Tuning a nanobody against a PTS EIIB domain

The target, a PTS EIIB type-1 domain-containing protein from Actinomycetes: MPCDTATSRRRLVTQIAECEIDAGASSPEMKVTDMDKAAQILAGLGGADNIDDIEACITRLRVEVGDDALVDEQALTAAGAFGVMVQGSAVQVVVGPEADNLVDDIEDLMG

The starting nanobody: DVQLQASGGGSVQAGGSLRLSCVASQNIDNFNLLGWYRQVPGSQRERVALIVASVILYAGSVEGRFTISRDNAKNSIYLQMNNLKPEDSAVYYCRASSRNGYWGQGTQVTVSS

The two are predicted to dock like this:
């Protein structure tokens, strides 16, 4: 029996545990995890239309928002932020060393 | 532009259920954030339930009681609200967001004890 991902669509859900050797494909789980965190942060910042500017600074996301009332600090903390600072329209989200990757993922989600 | 028509609000006793609907005038696949917010007079608008790309997010106060879903063929998003509590009383707004953001007009939900 070949252990390839193309043989069965039903196997796609359960393959994670059974076919580790199909390993080139198991890296997508990290990308999916990164997109999940990026989606949570995007939501906590109020959506793409609420983000005027976003950039990484070492371990922080530096964000300029249009409406700070749409920023949900609890949602950002639940997304894994170590700290959130909101000062008017300026928002800083401490996310750790993956800040650059998160900005890239958030920008991809924003289109 | 994009119009969002929210409906399904009303008055219900505590413990009851309501289902909100929001119909968009465009394909909802065009948006990277869809969902529901709510607002009580005198308070800021709060998140209730969102679909961001393929990820579903709930406010902690509604998790397990509310379910968000979408029907792309009908350009609609829904909020099934079960086990309603008086603190769920608010105007509920649907939202669709990408580079531009759009809000529905709101639908009132009132939960009596």

The site is mostly helical. The target's A39, L42, A43 and L70 offer nonpolar surface, a loop exposes the backbone of G46 and G47, and D49 and D72 supply negative charge. The nanobody meets it with framework residues as well as CDR loops. Numbering is sequential along each chain.

Every structure and outcome here is a computational prediction, and none comes from an assay. Each step mutates the running best and is compared with it.

Step 1. The mutations are L to Q at position 33, R to H at 95 and R to K at 99. Predicted engagement of the target wanes sharply. In CDR3, R95 forms a salt bridge with the target's D49 and hydrogen-bonds to its G46 backbone. The shorter, mostly neutral histidine probably cannot do both, though the variant has no reliable pose to confirm this.

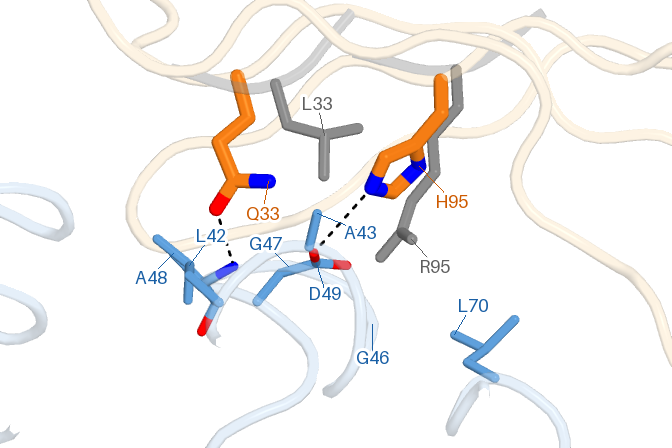
R95H and L33Q near the target's G46, G47 and D49, with old side chains gray, new ones orange and target residues blue. Here and below, any dashes link polar atoms that lie close in one sampled model; the text counts only contacts that most of the models share.

Step 2. Next come L to A at position 50, R to I at 95 and S to R at 97. Basically, they push predicted binding far downward, leaving no dependable pose. The binder's R95 and S97 both grip the target's D49. Isoleucine cannot bond to a carboxylate, and arginine may be too long for serine's place.

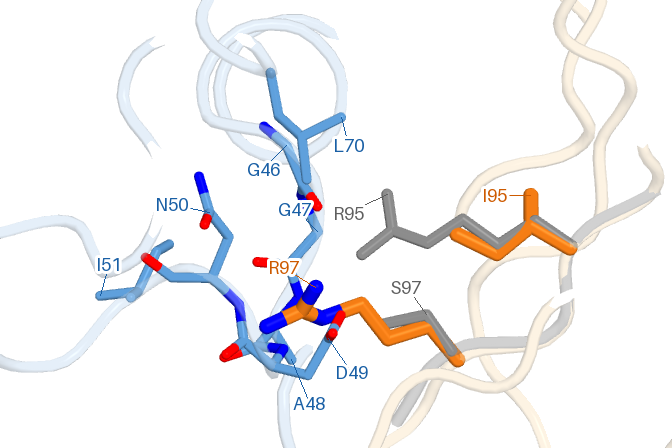
S97R and R95I, laid onto the earlier pose, near the target's G46 and D49.

Step 3. This variant has N to S at position 32, V to I at 52 and R to Y at 99. In summary, a large predicted setback. The binder's N32 and R99 hydrogen-bond to the backbone of the target's tail, L109 to G111, while V52 rests on its A39. The variant's placement is uncertain, and no single mutation can be blamed.

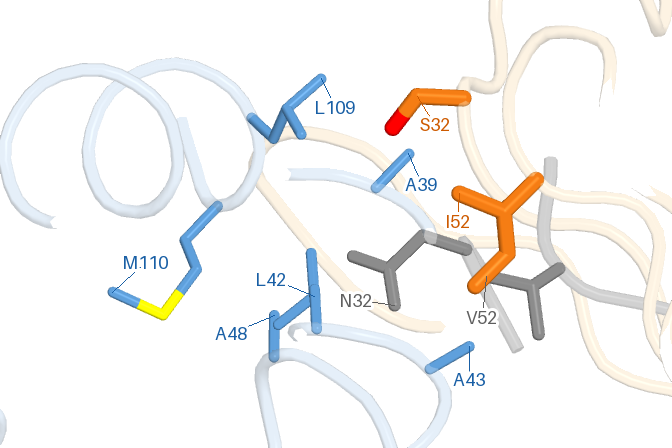
V52I and N32S near the target's A39, L109 and M110.

Step 4. With V to R at position 55, S to M at 97 and G to N at 101, the modelled complex seems much more loosely bound. No clear pose emerges. CDR2's compact V55 lies against the target's D36 and A39, where arginine may be too bulky, and methionine lacks the hydroxyl that S97 offers the target's D49.

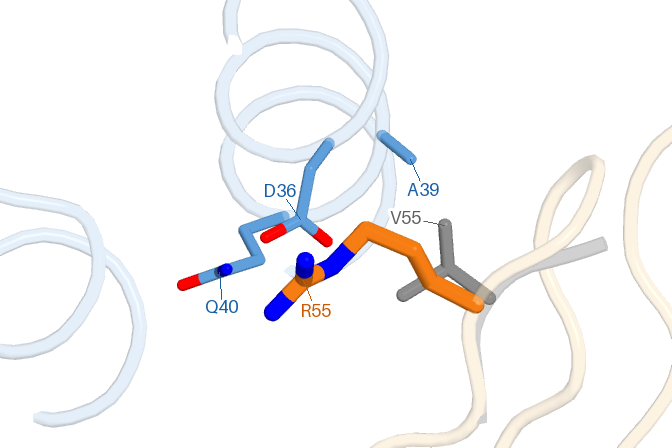
V55R, laid onto the earlier pose, near the target's D36, A39 and Q40.

Step 5. Here the mutations are A to L at position 53 and R to N at 99, and predicted binding worsens. The binder's A53 only grazes the target's L109, and R99 reaches its G111 backbone. Leucine adds bulk and asparagine gives up reach, but without a trustworthy pose the cause stays open.

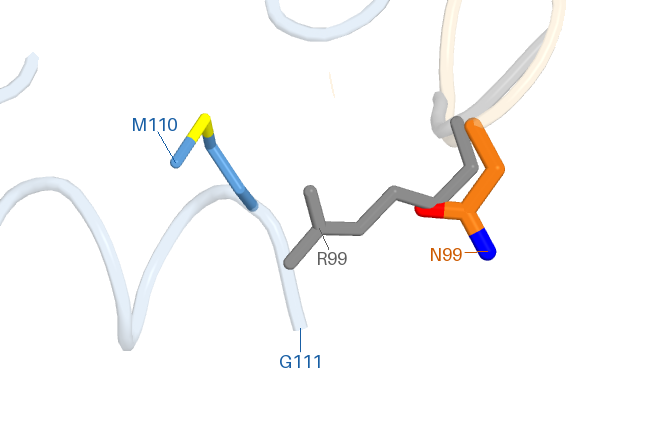
R99N near the target's M110 and G111.

Step 6. Now L goes to F at position 50, S to A at 98 and G to R at 101. Predicted engagement falls steeply, and the pose becomes unreliable. The binder's S98 bonds to the target's D49 through backbone, which alanine could keep. Crowding seems likelier, with larger side chains replacing L50 beside the target's A43 and G101 beside its D49.

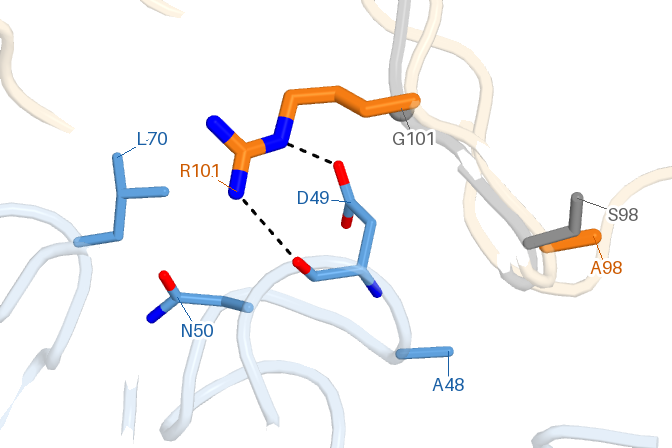
G101R and S98A near the target's A48, D49 and N50.

Step 7. This step tries A to T at position 53 and S to T at both 97 and 98. Together they drive predicted binding far down. Threonine keeps the hydroxyl, but its branch may disturb the way these serines fit against the target's D49. With no secure pose, that remains a guess.

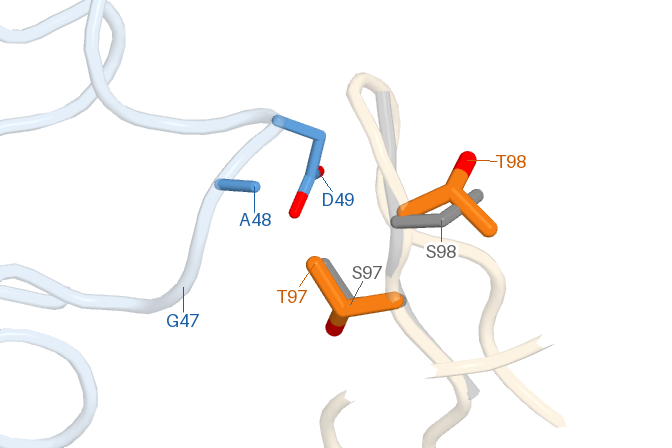
S97T and S98T, laid onto the earlier pose, near the target's G47, A48 and D49.

Step 8. The verdict on V to L at position 55, R to I at 99 and G to S at 101 is a major predicted setback. The model cannot place the variant with confidence. Leucine might overfill valine's spot on the target's D36 and A39, while serine restricts a flexible glycine and isoleucine cannot make arginine's bond to the target's G111.

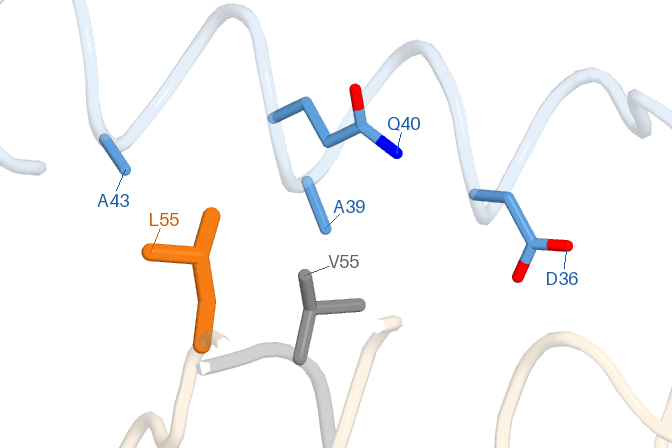
V55L near the target's D36, A39 and Q40.

Step 9. With L to I at position 50 and L to F at 57, the predicted complex seems more loosely bound. In CDR2, I50 now presses on the target's A43, and F57 covers its A39 as well as Q40. However, framework residue Q44 loses the target's A69. Extra packing on one side may shift the nanobody away on the other.

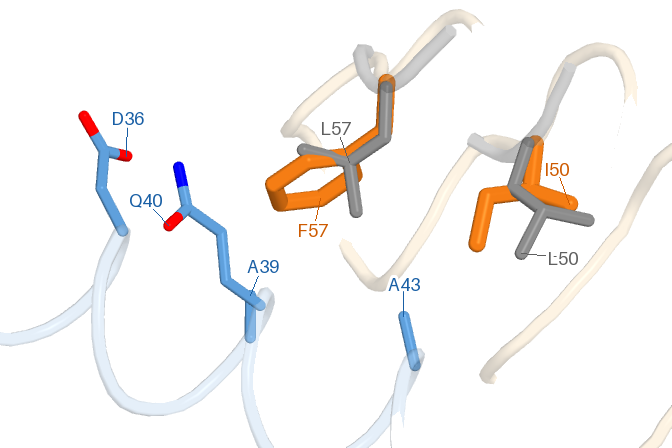
L57F and L50I near the target's A39, Q40 and A43.

Step 10. For A to I at position 53 and S to V at 97, predicted binding worsens greatly. Valine cannot make serine's hydrogen bond to the target's D49, and isoleucine adds bulk near its L109. Either could explain why no convincing pose appears.

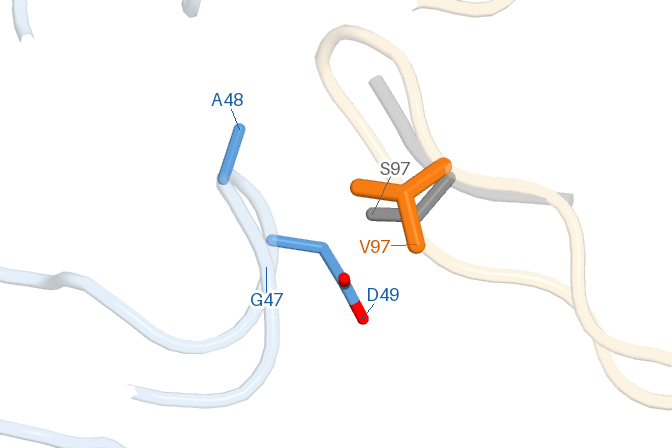
S97V, laid onto the earlier pose, near the target's G47, A48 and D49.

Step 11. The mutations are N to T at position 32 and N to V at 100. Predicted engagement intensifies greatly, and this becomes the running best. In CDR1, T32 gives up asparagine's bonds to the target's L109 and M110, and V100 only skims the target's D49, as N100 does. The gains appear elsewhere: V52 reaches the target's A43, and G101 makes a backbone hydrogen bond to its D49. The pair may let the nanobody seat itself better.

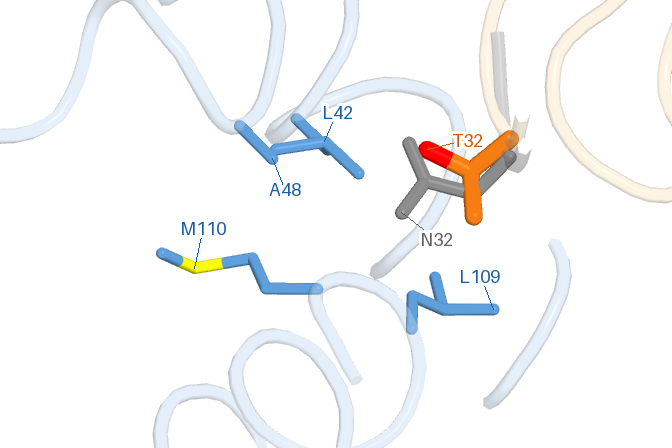
N32T near the target's A48, L109 and M110.

Step 12. Next are T to I at position 32, L to F at 50 and V to Y at 55. Basically, predicted binding plunges, with no credible pose. All are enlargements, and the aromatic rings may not fit against the target helix carrying D36, A39 and A43.

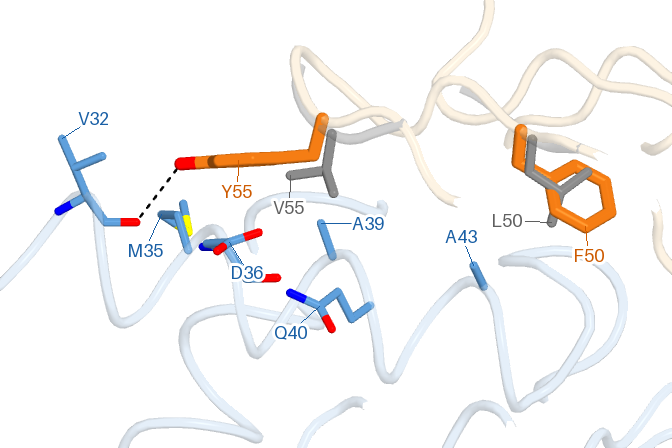
V55Y and L50F near the target's D36, A39 and A43.

Step 13. This variant takes L to N at position 57, R to S at 99 and V back to N at 100. In summary, a predicted improvement, and the new running best, with T32 retained. N57 eases off the target's Q40, S99 drops arginine's contacts with its M110 and G111, and N100 stays marginal. Meanwhile the binder's R47 gains the target's A75, V52 gains its L42, and S97 bonds to its A48 backbone. Lighter contact at the edges may help the center settle.

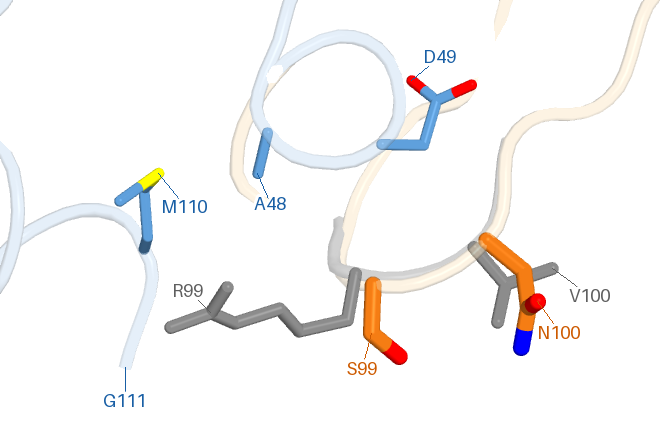
R99S and V100N near the target's D49, M110 and G111.

Step 14. With S to A at position 97 and S to R at 99, the modelled complex seems less tightly bound. R99 regains the target's G111 backbone, but A97 loses serine's hydrogen bonds to its A48 and D49. The tail contact apparently cannot replace that central hold.

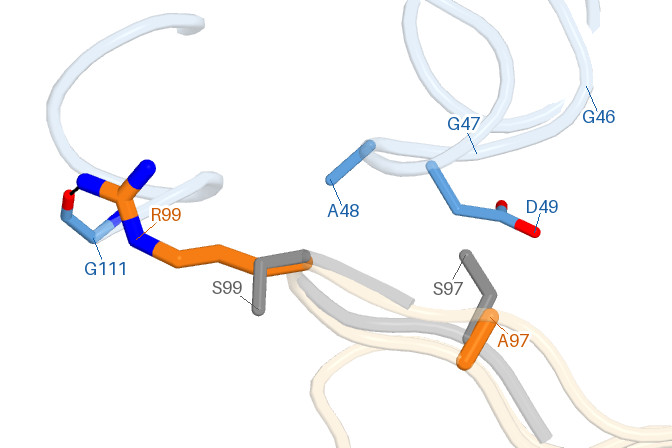
S97A and S99R near the target's A48, D49 and G111.

Step 15. Here the mutations are S to D at position 97 and S to M at 99, and predicted binding worsens markedly. The pose is unresolved, but aspartate in place of the bonding serine would face the target's D49, making charge repulsion plausible.

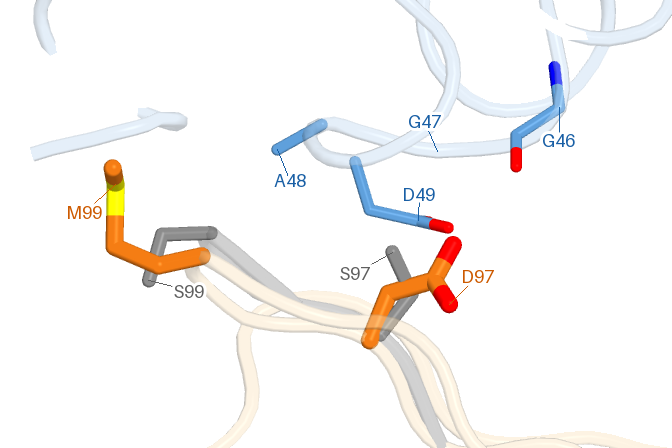
S97D and S99M, laid onto the earlier pose, near the target's A48 and D49.

Step 16. Now L goes to F at position 50 and N to S at 57. Predicted engagement fades drastically, and no firm pose is found. The binder's L50 by now sits against the target's A43, while N57 merely brushes Q40 and A43 there. Crowding by phenylalanine is a reasonable suspect, though it is never tested alone.

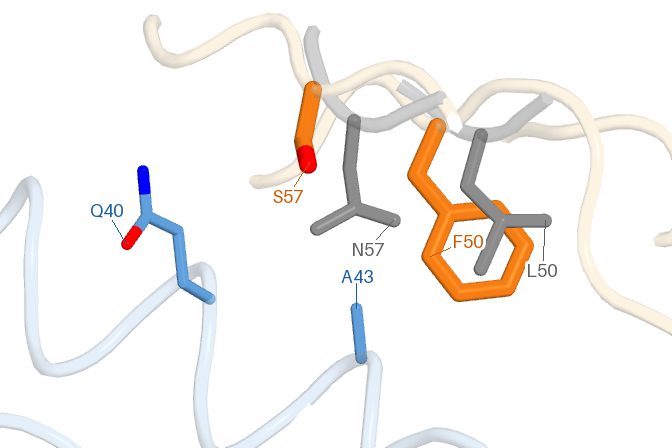
L50F and N57S near the target's Q40 and A43.

Step 17. The mutations T to V at position 32 and L to N at 33 send predicted binding far downward, leaving the pose in doubt. The binder's T32 lightly meets the target's A48 and L109, and L33 its A43, G46 and G47. Such faint contacts do not explain the drop.

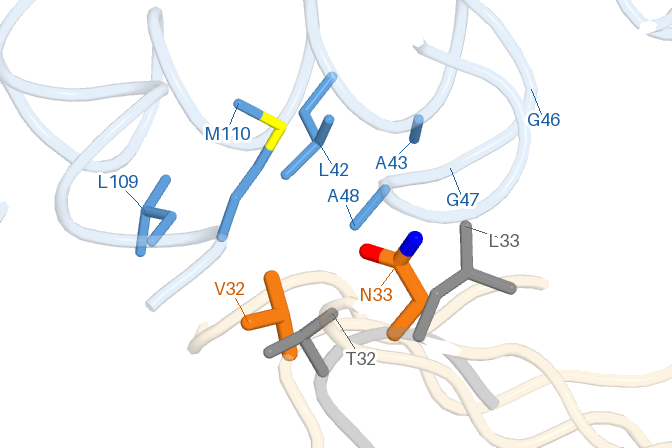
L33N and T32V near the target's A43, G47, A48 and L109.

The overall best comes from step 13. It differs from the start by N to T at position 32, L to N at 57 and R to S at 99, and it has a confidently modelled interface and far better predicted binding.

Its sequence: DVQLQASGGGSVQAGGSLRLSCVASQNIDNFTLLGWYRQVPGSQRERVALIVASVINYAGSVEGRFTISRDNAKNSIYLQMNNLKPEDSAVYYCRASSSNGYWGQGTQVTVSS

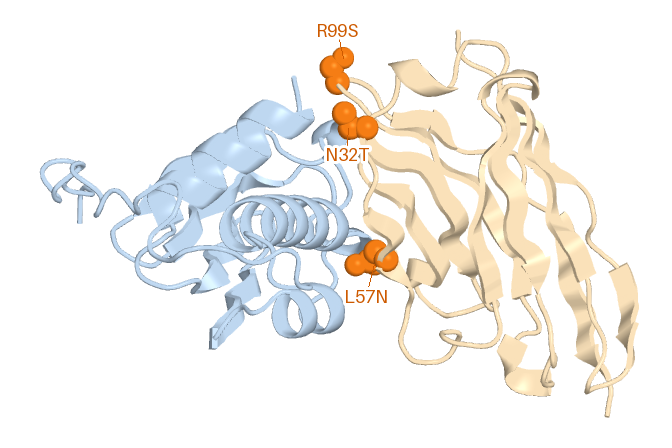
The final complex, with the target pale blue, the binder pale orange and side chains that differ from the start as orange spheres.

So what does this target want? The predictions favor a polar grip on its D49: arginine at binder position 95 for the salt bridge, serine at 97 for hydrogen bonds, and backbone bonds from S98 and G101. On the helix from the target's D36 to A43, they favor the modest aliphatic side chains of L50, V52 and V55. The framework completes the interface, with Y37 and W103 on the target's L70, Q44 on its A69 and R47 paired with its D72.

At binder positions 32, 57 and 99, the favored combination is small and polar, and side-chain bonds to the target's tail appear dispensable. The predictions discourage replacing R95, S97 or G101, placing an acid beside the target's D49, or adding bulk in CDR2. Because every mutation arrives with others, these preferences are inferences from combinations.